# Substitutions in a nanobody against a RidA family protein

The target is a RidA family protein: MAKQIIKTEQAPKAIGPYSQAVKVDNLLFISGQIPVHPTTNSIPITIEEQTHQVMINIEAILLEAQLNWDNVIKSTIYLTDMNDFTKVNDIYASYFSSFYPARECVQVVALPKNVSVEISVIASEEK

The starting binder is a nanobody, numbered sequentially along its chain: QLQLVESGGGLVQAGGSMRLSCAASGTLDIYFMGWHRQAPGKQRELVAKISDRGIQYDDSVKGRFTISRDNTKNTVYLQMNSLKVEDTAVYYCAALAYSGVYKRYWGQGTQVTVSS

Modelled complex:
């Protein structure tokens, strides 16, 4: 099985020893996305704005792999404050239509660039 | 600020058709527009959305509903064919727009009632 690197300018560039996403067979593994804008490098202030930016970054990577939200089978949500869960959950849910993926949500001490939310996903060409 | 003005809606018999439209006005860059619906006692759920990057439909409406957009205007349409009683809901236009940050905007909603 050959792995394929998925890369797009419409999500933040990989600036370390990782790929934006790696595809093996029918599975796409997307690195954790933080709420950095891919062109301006800005980080929104509010948790709602941050969550939208994360979801848009993930969507850009999904689309580069010719997939969409219906292909996502697993999501991992990292928060620095679990009190943000309801706001994050409401925005997150609005990107899915028919199915929600398997999911975990955990609170961590810190995230890169002092952001409040990070999300990684696994997607599949098959449902 | 972005304002969303919906039109359409009303009462229709099962098997019938209806077209909703939503016009966006304002100075923001629109990333996507779409429709959500909320049936009595249920949460609001995505029905369809359209952007420069593609179209997404809920499985329950695929093949019956078509979302489209006027290329020179910020207007989105939802053509609903072969309507079923379970399509009865308040339909909300939604947009995600950018002005340094992404924010979501909602219309006021329009009732669609499908009678048997």

Every structure and binding outcome here is a computed prediction, and none is measured.

## Variant 1

Problem: The binder's Y98, in CDR3, rests against target H37. Is the variant with Y to F at position 98 predicted to bind more strongly than the starting design?

Solution: No, about equally, so the starting design remains the current lead. F98 still meets target H37, suggesting that the ring suffices without its hydroxyl.

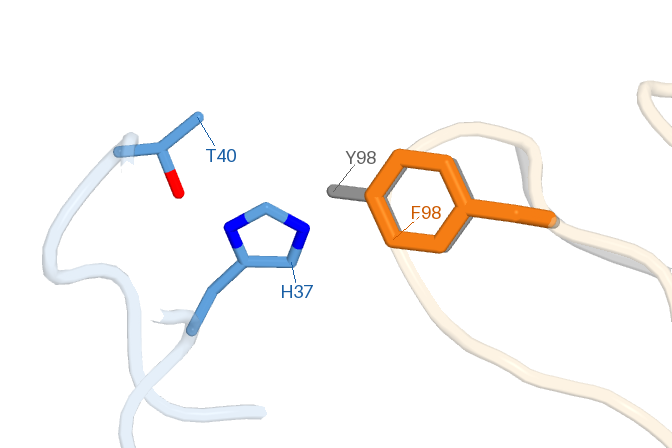
Y to F at position 98 near target H37 and T40, with the old side chain gray, the new one orange and target residues blue. Only one of the repeated predictions is pictured each time, with dashes for its possible hydrogen bonds; some don't hold up in repeat predictions, and the text doesn't count them.

## Variant 2

Problem: The binder's Q56, in CDR2, hydrogen-bonds to the backbone of target Y95. With Q to F at position 56, is the binder expected to hold on as well as before?

Solution: No, far less well. The variant cannot be placed confidently on the target. Phenylalanine is bulkier and cannot make that hydrogen bond, and either may matter.

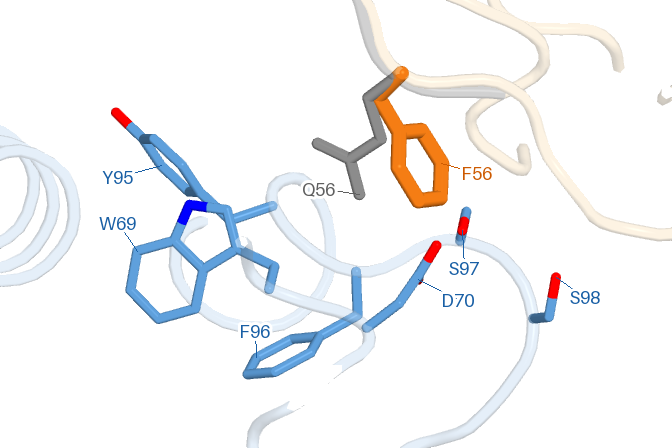
Q to F at position 56, overlaid on the current lead's pose, near target W69, D70 and Y95.

## Variant 3

Problem: State whether Q to W at position 56, replacing the same partner of target Y95, is predicted to be favourable or unfavourable for binding.

Solution: Strongly unfavourable. Again no reliable binding arrangement emerges. The large indole ring may not fit where a slender glutamine does.

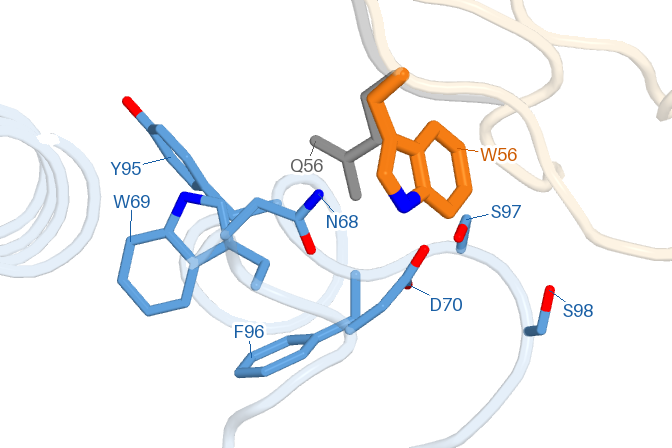
Q to W at position 56, overlaid on the current lead's pose, near target N68, W69 and Y95.

## Variant 4

Problem: The binder's F32, in CDR1, only grazes target Y95. Does F to M at position 32 reduce predicted binding?

Solution: No, binding holds, and the current lead stays. M32 has no consistent target contact, and binder Q56 loses its bond to target Y95. Methionine may keep enough hydrophobic bulk to stand in for the ring.

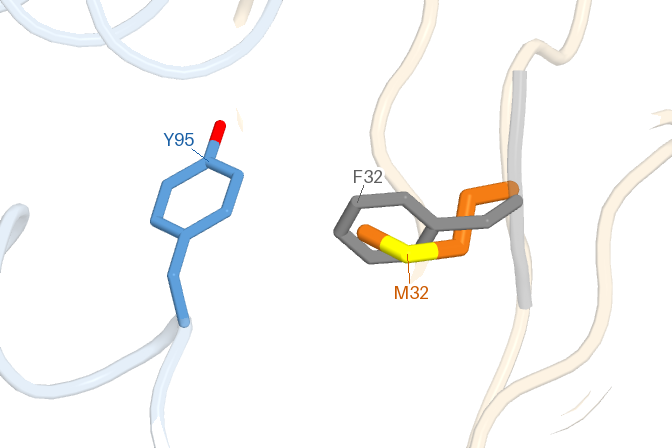
F to M at position 32 near target Y95.

## Variant 5

Problem: The binder's D58, in CDR2, lies against S97 in a target loop. Is D to N at position 58 a help, a hindrance or neither for predicted binding?

Solution: A help, and this variant becomes the current lead. N58 keeps the contact and adds a hydrogen bond to the backbone of target S97. The gain may come from the amide, which can donate a hydrogen bond, or from removing a negative charge.

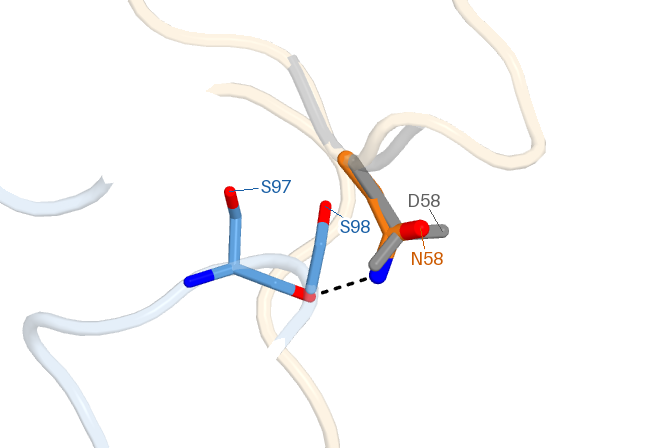
D to N at position 58 near target S97 and S98.

## Variant 6

Problem: In the current lead, binder Q56 only brushes target W69, D70, Y95 and S97. Does Q to V at position 56 damage the modelled interface?

Solution: Yes, predicted binding suffers. V56 merely skims target S97, while binder F32 and N58 lose their packing against target Y95 and S97, respectively. Short, branched valine may support these neighbouring contacts poorly.

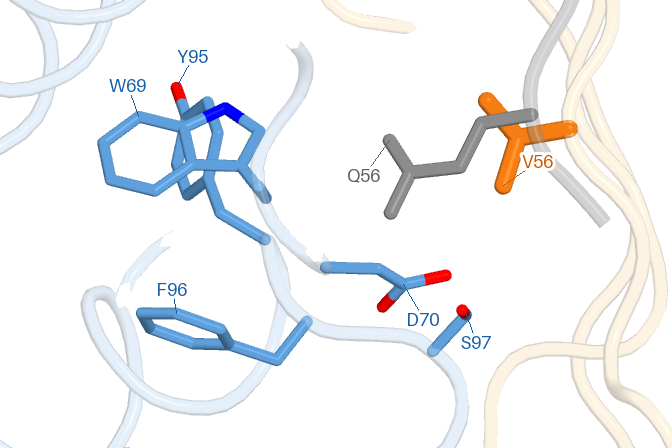
Q to V at position 56 near target W69, D70, Y95 and S97.

## Variant 7

Problem: The binder's K49, in CDR2, forms a salt bridge with E59 on a target helix. Does K to D at position 49 give a stronger predicted binder than the current lead?

Solution: No, a far weaker one. D49 makes no stable target contact. The likely cause is the lost bridge, since aspartate is short and shares the glutamate's charge.

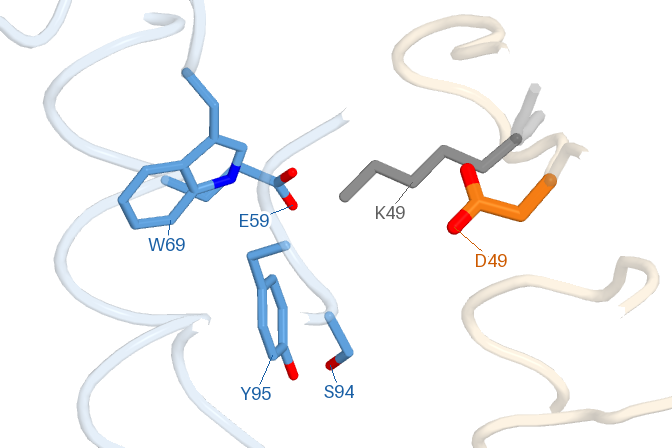
K to D at position 49 near target E59, W69 and Y95.

## Variant 8

Problem: The binder's V101, in CDR3, sits against target P44 and E49. With V to N at position 101, is the binder expected to hold on as well as before?

Solution: No, it holds on less well. N101 touches the same residues, but a polar amide probably suits the proline ring and the glutamate's carbon chain less than valine does.

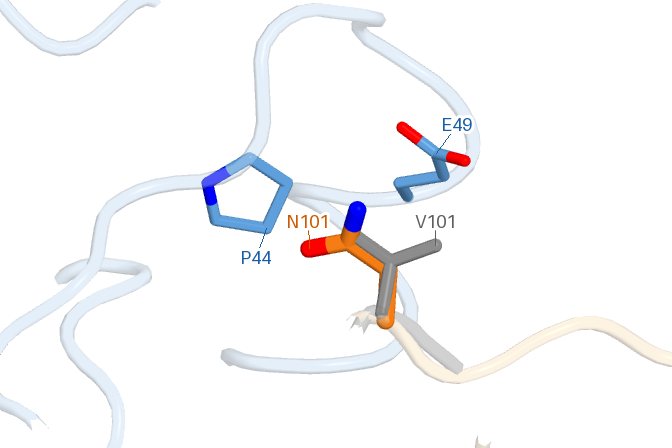
V to N at position 101 near target P44 and E49.

## Variant 9

Problem: The binder's Y57, in CDR2, has only marginal contact with target D70, S97 and S98. State whether Y to V at position 57 is favourable or unfavourable for predicted binding.

Solution: Favourable, so V57 joins N58 in the current lead. Its own contacts remain marginal, but binder D59 is no longer close to the like-charged target D70. The benefit may therefore be indirect, through reduced repulsion.

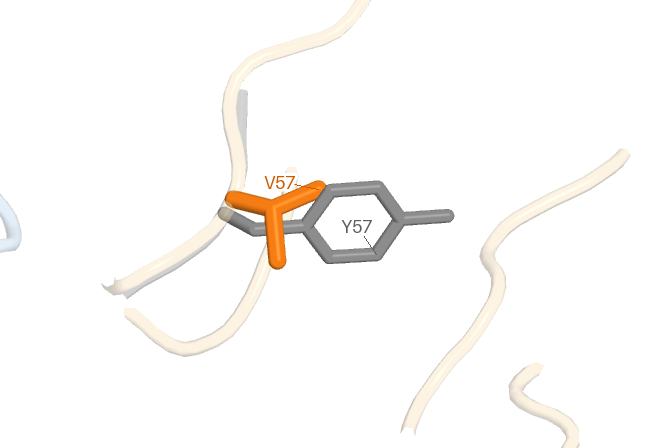
Y to V at position 57, with no target residue near enough to draw.

## Variant 10

Problem: The binder's R53, in CDR2, leans on target L63. Does R to L at position 53 reduce predicted binding?

Solution: Yes, it does. L53 still meets target L63, so the contacts do not explain the loss. Arginine's charge may suit a target helix that carries E59 and E64.

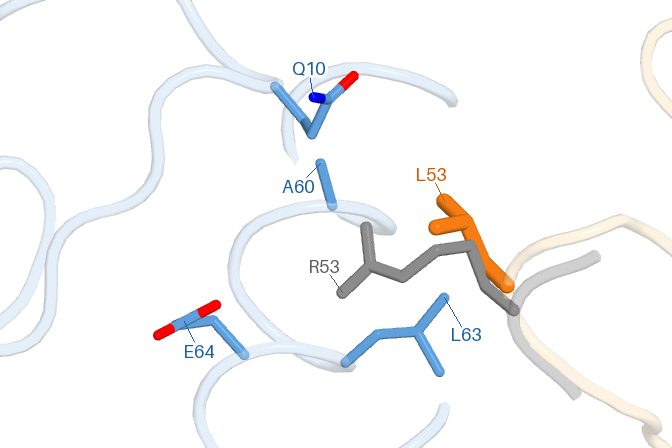
R to L at position 53 near target Q10, L63 and E64.

## Variant 11

Problem: The binder's N58 touches target S97 and bonds to its backbone. With binder V57 in place, is N to D at position 58 a predicted help, a hindrance or neither?

Solution: A large hindrance. D58 still touches target S97 but bonds to the backbone of target S98 instead. That exchange hardly explains so large a loss; the restored negative charge beside binder D59 may contribute.

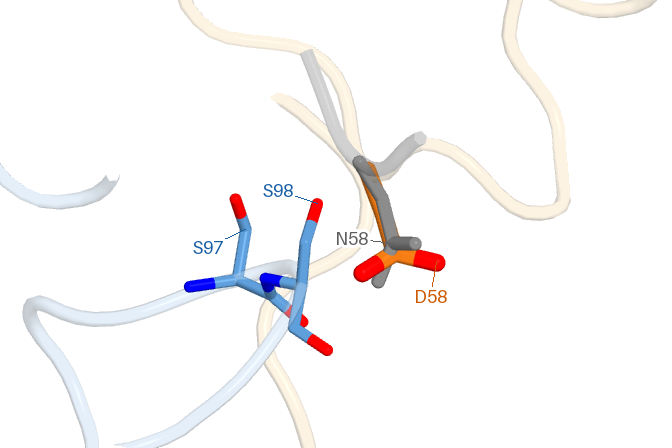
N to D at position 58 near target S97 and S98.

## Variant 12

Problem: In the current lead, binder F32 packs against target Y95. Does F to V at position 32 damage the modelled interface?

Solution: Yes, binding is expected to suffer. V32 has no lasting target contact, and binder D59 again approaches target D70. Since methionine is tolerated in the starting design, valine's short, branched shape may matter more than the missing ring.

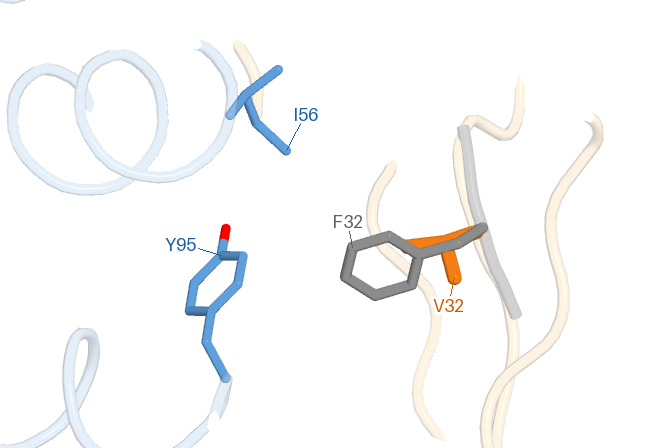
F to V at position 32 near target I56 and Y95.

## Variant 13

Problem: The binder's V57 lightly brushes target D70, S97 and S98. Is the variant with V to Q at position 57 predicted to bind more strongly than the current lead?

Solution: No, about equally, so V57 stays. Q57 makes the same faint contacts. With a polar and a nonpolar residue doing similarly well, the earlier gain may reflect removing tyrosine's bulk.

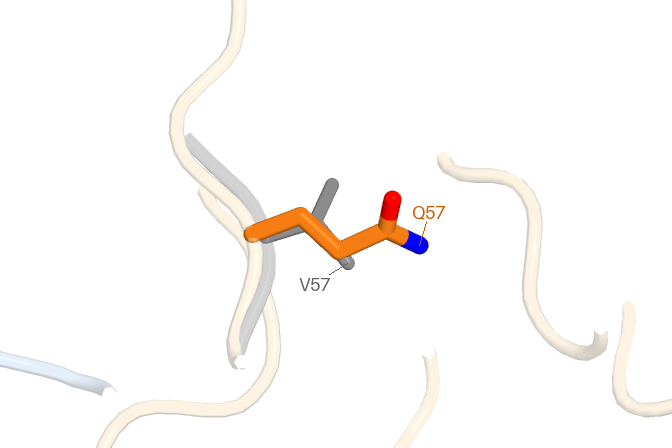
V to Q at position 57, with no target residue near enough to draw.

## Variant 14

Problem: In the current lead, binder Q56 hydrogen-bonds to the backbone of target Y95. With Q to R at position 56, is the binder expected to hold on as well?

Solution: No, less well. R56 touches and hydrogen-bonds to target N68 and forms a salt bridge with target D70, while binder R104 gains a bridge to target D90. However, binder K49 loses its bridge to target E59, and binder L46 and N58 lose packing against target F96 and S97, respectively. These losses appear to outweigh the new bonds.

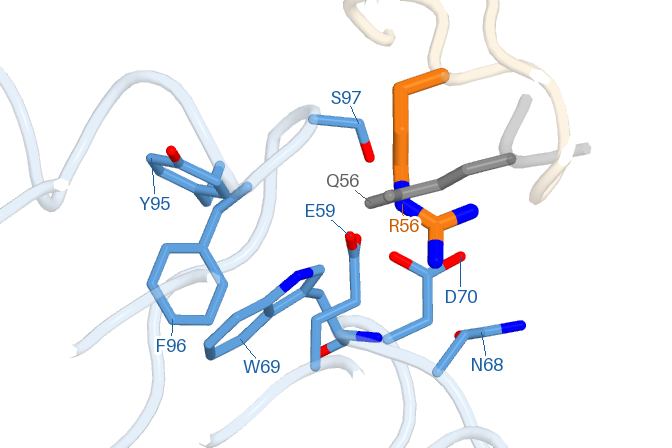
Q to R at position 56 near target E59, N68, D70 and Y95.

## Variant 15

Problem: The binder's K49 pairs with target E59. State whether K to V at position 49 is favourable or unfavourable for predicted binding.

Solution: Strongly unfavourable. The variant's placement is too uncertain to read contacts from. Valine lacks both the charge and the reach for the salt bridge, which probably explains the drop.

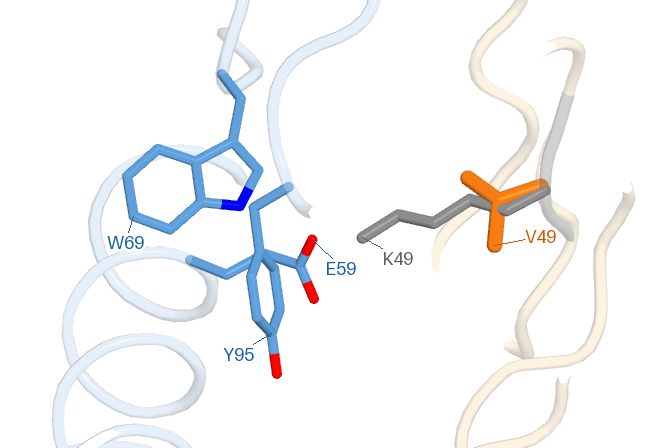
K to V at position 49, overlaid on the current lead's pose, near target E59, W69 and Y95.

## Variant 16

Problem: Does K to A at position 49, which puts a small side chain in place of the partner of target E59, reduce predicted binding?

Solution: Yes, greatly. A49 makes no consistent target contact, and binder L46 loses its packing against target F96. A new hydrogen bond between binder Y98 and target H37 apparently cannot make up for the missing bridge.

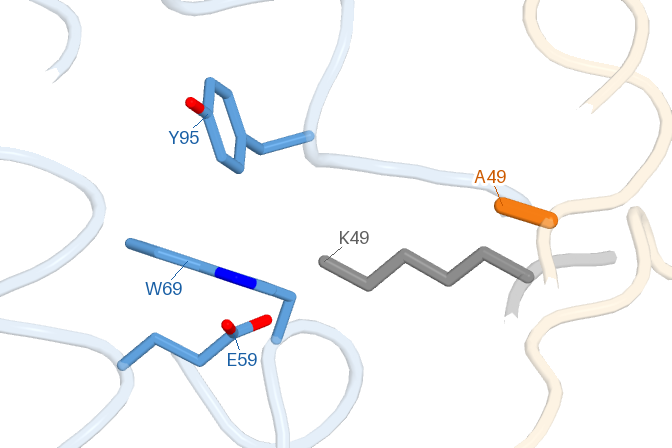
K to A at position 49 near target E59, W69 and Y95.

## Variant 17

Problem: K to Y at position 49 offers target E59 a hydroxyl in place of lysine's amino group. Is this a help, a hindrance or neither for predicted binding?

Solution: A large hindrance. Y49 does hydrogen-bond to target E59, but binder L46 no longer rests against target F96. A neutral hydrogen bond seems a poor replacement for the charge pair.

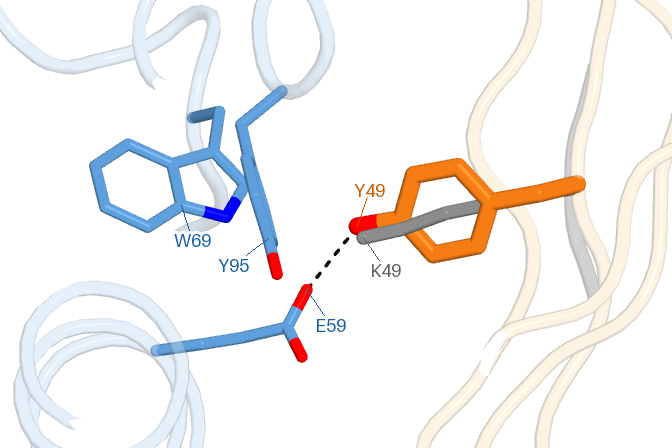
K to Y at position 49 near target E59, W69 and Y95.

## What the predictions favour

The best design is variant 9, which carries D to N at position 58 and Y to V at position 57: QLQLVESGGGLVQAGGSMRLSCAASGTLDIYFMGWHRQAPGKQRELVAKISDRGIQVNDSVKGRFTISRDNTKNTVYLQMNSLKVEDTAVYYCAALAYSGVYKRYWGQGTQVTVSS

It is predicted to bind far better than the starting design, with moderate confidence in the modelled interface.

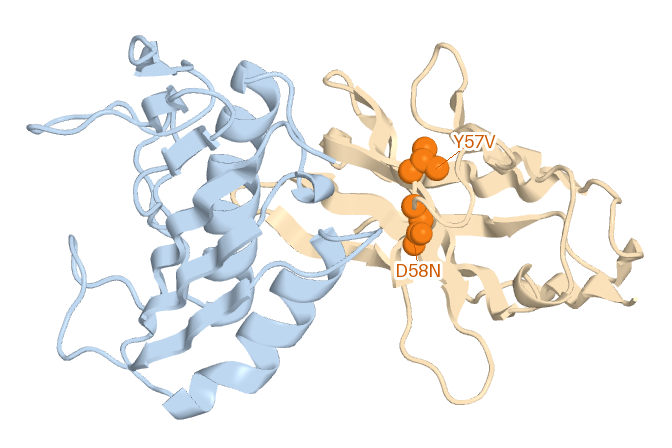
The final complex, with the target pale blue, the binder pale orange and side chains that differ from the start as orange spheres.

The predictions most consistently favour a long, positive side chain at binder position 49, facing target E59. Aspartate, valine, alanine and tyrosine all fall far short of lysine.

Along the target's Y95 to S98 stretch, they favour neutral amides at binder positions 56 and 58 that can bond to the backbone. Between them, position 57 does well with valine or glutamine in place of tyrosine.

Elsewhere on the binder, they favour a sizeable hydrophobic residue at 32, valine over asparagine at 101 and arginine over leucine at 53, while tyrosine and phenylalanine both serve at 98. Binder Y31, L96, Y102 and R104 cover the target helix bearing H52, Q53 and I56, and binder L46 and D59 meet the target's F96 to S98 loop, but these positions are untested.

The predictions argue against removing the binder's positive charge at 49, restoring aspartate at 58, shortening 32 to valine, or placing an aromatic ring, valine or arginine at 56.